# Fitting an antibody to Sphingomonas PhoU

The target, from the Sphingomonas phosphate transport regulatory protein PhoU: MTDDPLLLRLGQELDYARRMLDAMGDDLCSDPAVVMRHETALQTVDIAGQMLGHIATVIRSSRREEAVELIGMGDLKARLTRRSLG

The starting antibody Fv: VH: QVQLQESGPGLVAPSQSLSITCTVSGFLLSTSTINWVRQPPGKGLEWLGMIDYEGDESYNSALKSRLSISKDNSKSQVFLKMNSLHTDDTARYYCARFRHNSLNYWGQGTTVTVSS VL: DIVLTQSPASLSASVGETVTITCRASGNDVNGLAWYQQKQGKSPQLLVYYATLLEDGVPSRFSGSGSGTQYSLKINSLQPDDFGSYYCQHFNDKSATFGGGTKLEIK

Predicted starting complex, target first:
């Protein structure tokens, strides 16, 4: 964990936003009609929530480059491929 | 609400194969990684393997030769197959959703007994 | 592969006591640690992820700490509902490892 209080607070806010998206996605995915009509939007919400969680972990880490490396191992490879500045 | 439910054969003879289905709801399987874990009676948790959102699999190295994991995103189902069963494979088998380097939702598990 | 050694393997405690369970990793390639609670006859439930973050709905009397190879789960003011088994878990590059477990029993 970093010892920078601002980075710790930013990580907390990112986790809060992630939890809000996770809750919204879980609620909407419980309705089959919503899933059938809005599958692509629900995929986007789910991916965005996962990205926020990983970013929060990186920001709080004292070894950020190592933390970024490990994200690619446990989650969305496509998002990591797009991180090459564009 | 996030839900995972395992369905398996209950009783299986030694040397036969085990097939378990994990049916998920309340989240998109196509963006999710699912893990398989088992627990022999009175013992601890043993990780078996996983399948990631892109369909890439990985396995417990001690069991890899007998395991396969696959999925069908359109049916929201993940499948575990284990060949050449022994009585030591008697356990409760769980599927679980992977998030943030952890297993944040688990199924109820299904008990498989390997016995003559 | 990383081995996780939990201690103690079992302990007895009374309601209201504070207990600490430890998890030691055998190597340096640990990228966060999770803690699970499993009550008798039930599925495991996530308590802590990334070593220190509480899962939603977990009481604040649970706390995780540690880094590197040494990790701890602390339970303040034990409640009757807290008795059961506890497992640490590490996920490392397409594999996961569980600790051997700690059984927490009522004294």
């Amino acid at each position: 964990m970093t010892d920078d209080p601002l980075l710790l607070r930013l990580g907390q806010e990112l986790d809060y936003a992630r939890r809000m998206l996770d809750a919204m996605g879980d609620d909407l995915c419980s309705d089959p009609a919503v899933v059938m009509r809005h599958e692509t939007a629900l995929q986007t919400v789910d991916i965005a929530g996962q990205m926020l969680g990983h970013i929060a972990t990186v920001i709080r880490s004292s070894r950020r480059e190592e933390a970024v490396e490990l994200i690619g191992m446990g989650d969305l490879k496509a998002r990591l491929t797009r991180r090459s500045l564009g | 609400q996030v839900q995972l439910q395992e369905s398996g054969p209950g009783l299986v003879a030694p040397s036969q194969s085990l097939s378990i289905t994990c049916t998920v709801s309340g989240f998109l399987l196509s963006t999710s990684t699912i893990n398989w874990v088992r627990q022999p009676p009175g013992k601890g948790l043993e990780w078996l393997g996983m399948i990631d959102y892109e369909g890439d699999e990985s396995y417990n190295s001690a069991l890899k030769s007998r395991l396969s994991i696959s999925k069908d995103n359109s049916k929201s189902q993940v499948f575990l197959k284990m060949n050449s069963l022994h009585t030591d494979d008697t356990a409760r088998y769980y599927c679980a959703r992977f998030r943030h380097n952890s297993l944040n939702y688990w199924g109820q598990g299904t008990t498989v007994t390997v016995s003559s | 592969d990383i081995v996780l050694t939990q201690s103690p393997a079992s302990l007895s405690a009374s309601v209201g006591e504070t207990v600490t369970i430890t998890c030691r990793a055998s190597g340096n390639d640990v990228n966060g640690l999770a803690w699970y609670q499993q009550k008798q006859g039930k599925s495991p439930q996530l308590l802590v992820y990334y070593a220190t973050l509480l899962e939603d709905g977990v009481p604040s009397r649970f706390s995780g700490s540690g880094s590197g190879t040494q990790y701890s789960l602390k339970i303040n003011s034990l409640q009757p509902d807290d008795f059961g088994s506890y497992y640490c878990q590490h996920f490392n590059d397409k594999s996961a490892t569980f600790g051997g477990g700690t059984k927490l029993e009522i004294k």

The site is mostly helical. At the start, the heavy chain lies against target L42, Q43, D46, I47 and Q50, the light chain reaches R19, T57 and L70, and both meet R18. Numbering runs sequentially along each chain, not by an antibody scheme. All structures and binding outcomes here are computed, not measured. Each design is compared with the reference, the best design so far.

## The Q43 helix and the L70 patch

Heavy-chain L28 rests on target L42 and Q43, while light-chain D29 has no lasting contact. Does pairing heavy-chain L28W with light-chain D29I raise, lower or preserve predicted binding?

It raises it greatly, and this design becomes the reference. W28 extends the packing to target C29 and E39 and hydrogen-bonds to E39, while I29 grazes L70. Broader coverage or removal of a charge could help, but neither substitution is tested alone.

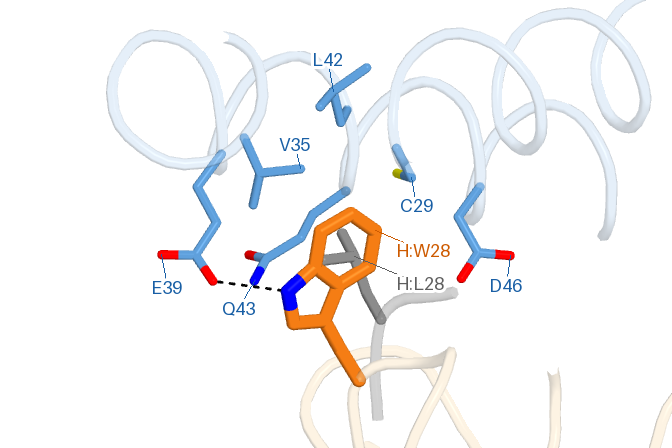
Heavy-chain L28W near target C29, E39, L42 and Q43, with the old side chain gray, the new one orange and the target blue. The close-ups each come from a single predicted structure, whose polar contacts are dashed; the text counts only contacts that most of the models share.

Heavy-chain S30 hydrogen-bonds to target Q43, and light-chain V30 sits against A67 and L70. Should we expect heavy-chain S30G with light-chain V30I to change binding?

Yes, the prediction is far worse, and no reliable bound structure emerges. Glycine may loosen its loop, or isoleucine may crowd the target.

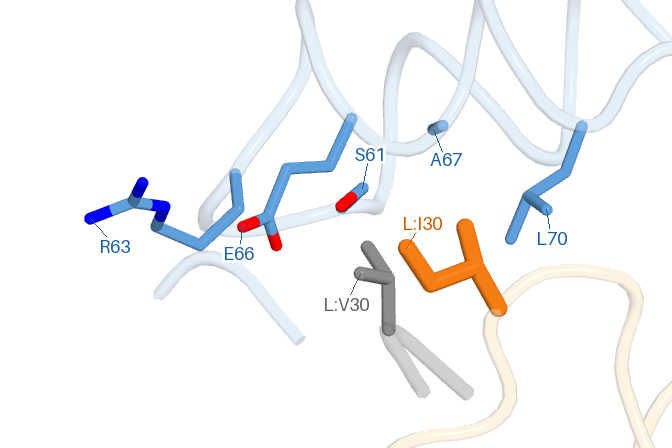
Light-chain V30I near target A67 and L70.

Heavy-chain N101 only brushes target H54. Would N101Y disrupt binding?

No, predicted binding looks undisturbed, and the reference stays. Tyrosine hydrogen-bonds to target H54 and lies against T57, L70 and I71. However, light-chain V30 leaves A67 and L70, so gains and losses may cancel.

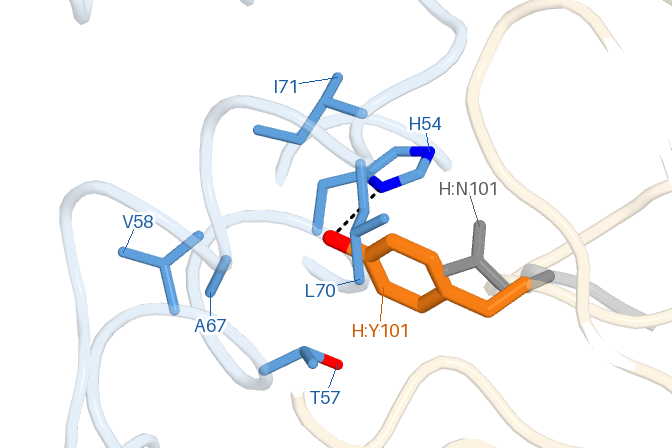
Heavy-chain N101Y near target H54, T57, L70 and I71.

Heavy-chain W28 covers target C29, E39, L42 and Q43, while heavy-chain E54 sits near the similarly charged D75. What do W28R and E54A together do to predicted binding?

They lower it sharply, leaving no trustworthy model of the complex. Arginine may suit the partly nonpolar patch poorly, though the alanine's share is unknown.

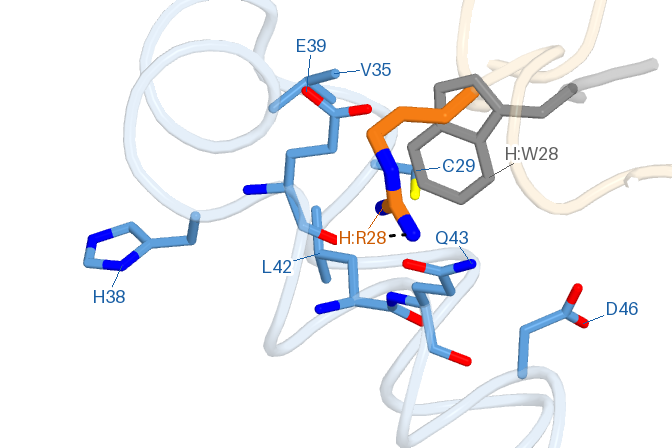
Heavy-chain W28R near target C29, E39 and L42.

Light-chain D93 forms a salt bridge with target K77. Should we expect light-chain D93S, with heavy-chain W28L on the L42 patch, to leave binding intact?

Yes, the prediction is about the same, and the reference holds. Leucine loses target E39 but keeps C29, L42 and Q43, while serine only skims K77 and its neighbours. Apparently neither tryptophan nor the salt bridge is essential, which cautions against crediting W28 alone for the earlier gain.

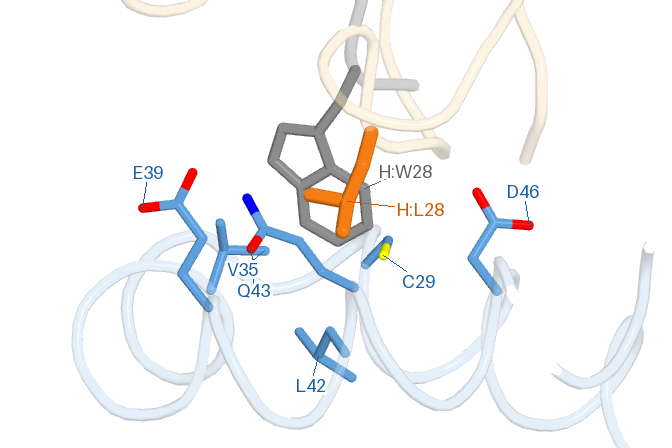
Heavy-chain W28L near target C29, L42 and Q43.

## Around target I47

Heavy-chain Y53 leans on target I47 and M73. Would Y53N disrupt binding?

Yes, predicted binding weakens, so asparagine is not kept. It makes no lasting contact, and heavy-chain T31 stops packing against target D46. This position probably needs a side chain long enough to reach I47.

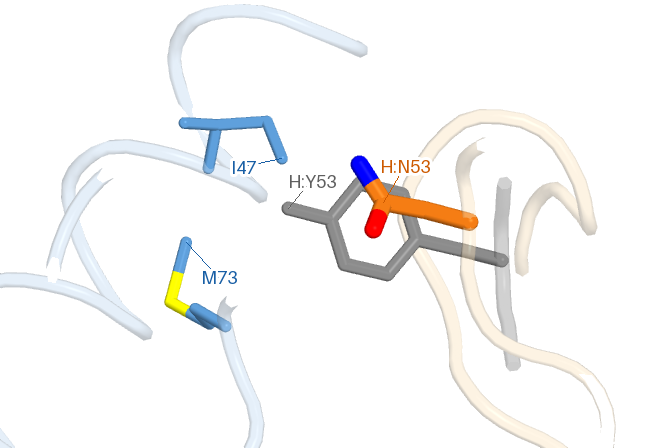
Heavy-chain Y53N near target I47 and M73.

Heavy-chain T31 nestles against target Q43, D46 and I47, hydrogen-bonding to D46 and, through its backbone, to Q50. Does T31S raise, lower or preserve predicted binding?

It lowers it drastically, and the complex cannot be modelled with confidence. Serine keeps the hydroxyl but lacks the methyl group, suggesting that threonine's branched shape fills the space or steadies the loop.

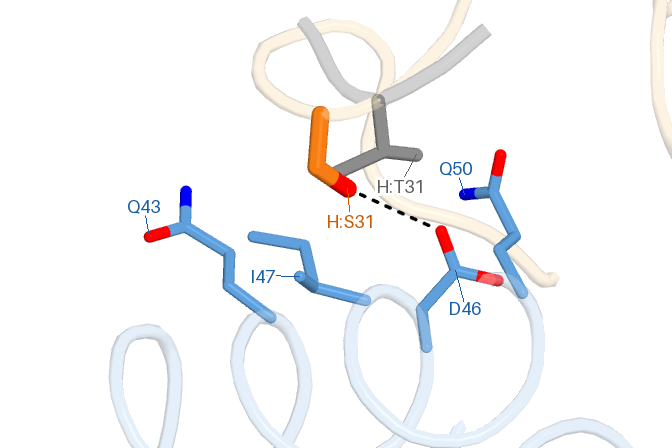
Heavy-chain T31S near target Q43, D46, I47 and Q50.

Light-chain N31 lightly touches target M1. Should we expect light-chain N31S, with heavy-chain T31N beside target D46, to change binding?

Yes, the prediction is much worse, and both are dropped. The new asparagine retains the hydrogen bonds to target D46 and Q50, and the serine meets L70. Yet heavy-chain Y53 leaves I47, and light-chain D56 loses its salt bridge to R19. Threonine's shape may again matter, although the light-chain substitution could contribute.

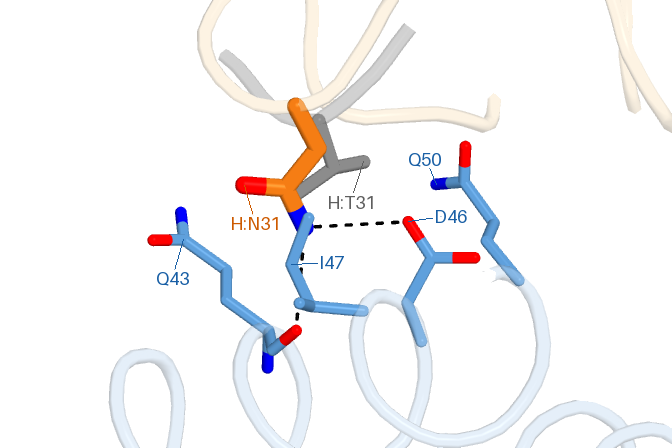
Heavy-chain T31N near target Q43, D46, I47 and Q50.

## From target R18 across to D75

Heavy-chain H100 lies against target R18. Would H100Q disrupt binding?

No, it greatly enhances predicted binding, giving a new reference. Glutamine keeps R18, reaches target G53 and hydrogen-bonds to its backbone, while heavy-chain F98 and N101 engage G72. A flexible, neutral amide probably fits the helix surface that glycine leaves exposed, helping the whole loop settle.

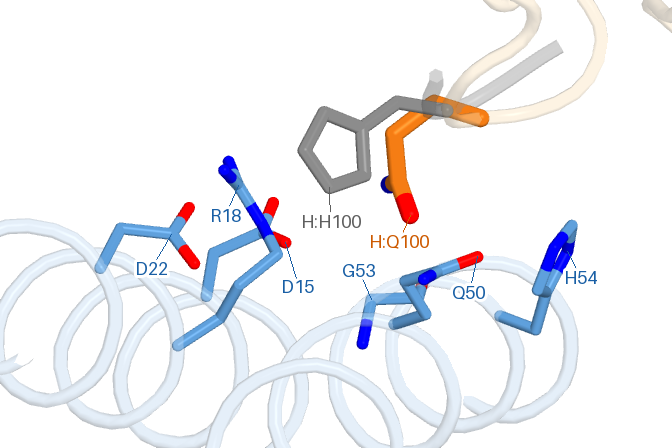
Heavy-chain H100Q near target R18 and G53.

Light-chain Y50 hydrogen-bonds to target H54 and rests on T57, while light-chain N92 grazes L70. How do Y50E and N92L together affect predicted binding?

They lower it, and neither is kept. Glutamate bonds to target T57 and pairs with R60, and leucine settles on L70. But the antibody shifts, costing heavy-chain contacts with Q43, D46 and I47, which may outweigh the local gains.

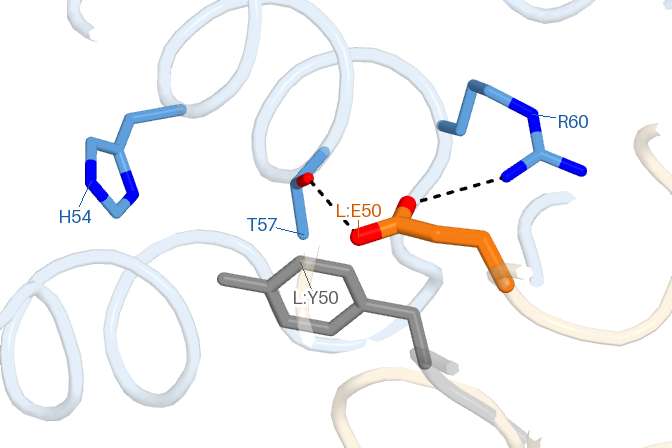
Light-chain Y50E near target H54, T57 and R60.

Heavy-chain E54 still faces the negative charge of target D75. Should we expect E54H to change binding?

No, predicted binding stays about level, so the reference keeps glutamate. Histidine touches and hydrogen-bonds to D75, and these contacts do not explain the lack of gain.

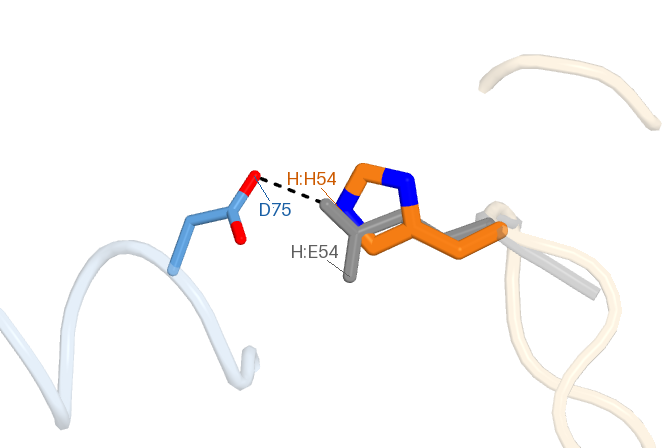
Heavy-chain E54H near target D75.

Light-chain G32 makes only glancing contact with target L70. Would G32Y disrupt binding?

No, it enhances predicted binding, and this design becomes the reference. Tyrosine covers target A67 and L70 and hydrogen-bonds to the A67 backbone, while light-chain Y50 gains a bond to the T57 backbone. The ring likely fills space that glycine leaves empty.

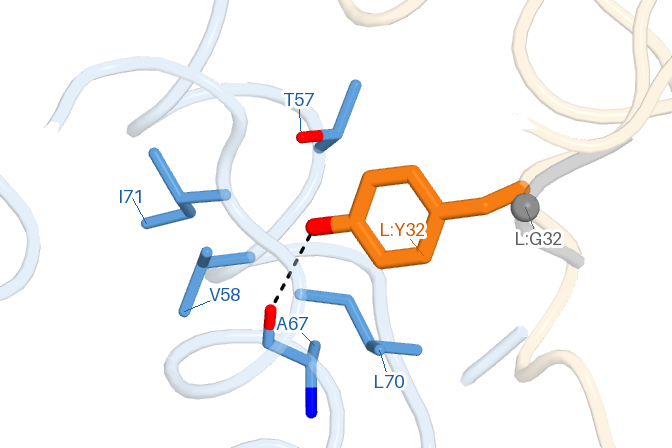
Light-chain G32Y near target A67 and L70.

Heavy-chain Q100 lies against target R18 and G53, and light-chain Y32 against A67 and L70. Does heavy-chain Q100K with light-chain Y32M raise, lower or preserve predicted binding?

It lowers it steeply, and the reference stands. Lysine puts a positive charge beside target R18, while methionine touches T57, A67 and L70 but loses the backbone hydrogen bond. The salt bridge to R19 also goes. Repulsion and lost bonds are both plausible causes.

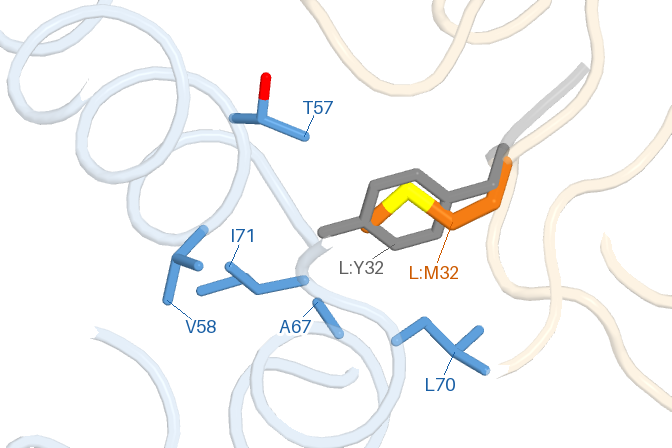
Light-chain Y32M near target T57, A67 and L70.

Heavy-chain S32 skims target D46, while light-chain Y50 touches M1 and T57 and bonds to the T57 backbone. Should we expect heavy-chain S32L with light-chain Y50H to leave binding intact?

No, the prediction is far worse, and both are discarded. Histidine still holds target T57, but leucine finds no stable partner, and heavy-chain S30 and T31 lose their hydrogen bonds to Q43 and D46. Leucine may distort that loop, though the histidine could also be responsible.

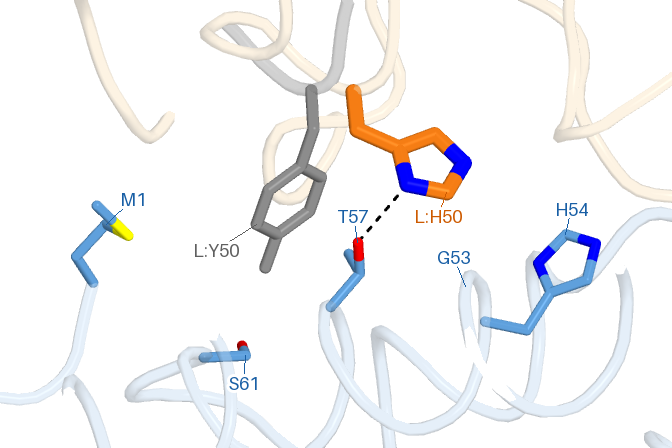
Light-chain Y50H near target M1 and T57.

## The edge by target M73 and D75

Heavy-chain Y53 now touches target M73 and hydrogen-bonds to D75, while light-chain F91 grazes L70. Would heavy-chain Y53R with light-chain F91S disrupt binding?

No, predicted binding improves, and both enter the reference. Arginine lies along target I47 and forms a salt bridge with D75. Serine still only grazes L70, but light-chain N92 now meets L70, and D93 meets G72 and G74. The charge pair may help, or removing the phenyl ring may let the light-chain loop approach.

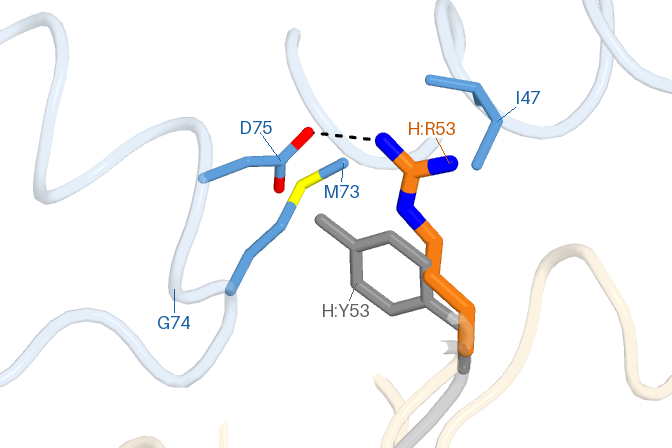
Heavy-chain Y53R near target I47, M73 and D75.

Heavy-chain S30 bonds to target Q43, and heavy-chain R53 holds I47 and D75. What do S30A and R53Y together do to predicted binding?

They roughly preserve it, so the reference is unchanged. Alanine merely brushes Q43, and tyrosine returns to I47 and M73. The lost hydrogen bond and salt bridge both seem dispensable, hinting that light-chain F91S contributes to the preceding gain.

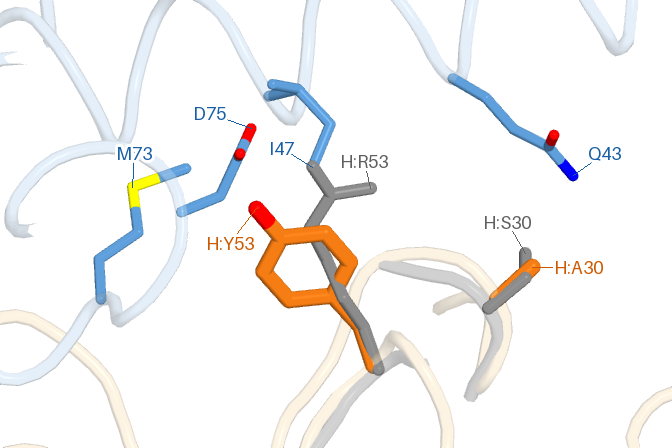
Heavy-chain R53Y and S30A near target Q43, I47, M73 and D75.

## What the target wants

The best design carries heavy-chain L28W, Y53R and H100Q with light-chain D29I, G32Y and F91S. Its predicted binding is far better than the start's, and its interface is modelled with confidence.

Its sequence: VH: QVQLQESGPGLVAPSQSLSITCTVSGFWLSTSTINWVRQPPGKGLEWLGMIDREGDESYNSALKSRLSISKDNSKSQVFLKMNSLHTDDTARYYCARFRQNSLNYWGQGTTVTVSS VL: DIVLTQSPASLSASVGETVTITCRASGNIVNYLAWYQQKQGKSPQLLVYYATLLEDGVPSRFSGSGSGTQYSLKINSLQPDDFGSYYCQHSNDKSATFGGGTKLEIK

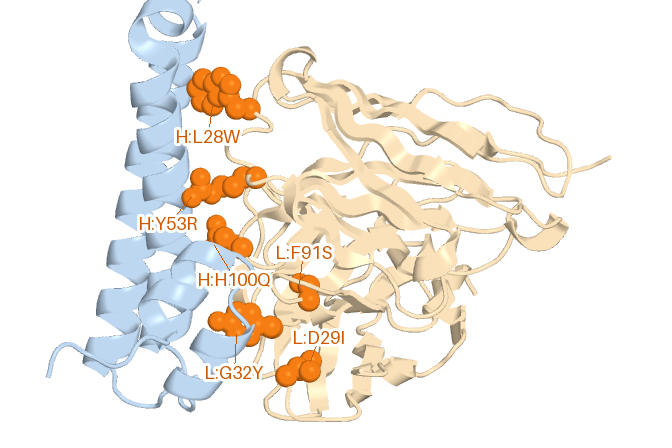
The final complex, with the target pale blue, the binder pale orange and side chains that differ from the start as orange spheres.

On the heavy chain, the predictions favor threonine at 31 against target Q43, D46, I47 and Q50, with R99 also pairing with D46. They favor neutral glutamine at 100 beside target G53, tryptophan or leucine at 28 over L42, and a long side chain, arginine or tyrosine, at 53 near I47.

On the light chain, they favor tyrosine at 32 over target A67 and L70, and keeping tyrosine at 50 against T57. Isoleucine at 29 and serine at 91 accompany gains but are never tested alone.

The predictions argue most directly against serine at heavy-chain 31 and asparagine at heavy-chain 53. Paired substitutions also cast suspicion on heavy-chain R28, G30, N31, L32 and K100. An added hydrogen bond or salt bridge does not by itself ensure a predicted gain, especially when the heavy chain loses its hold on the helix carrying target Q43 to Q50.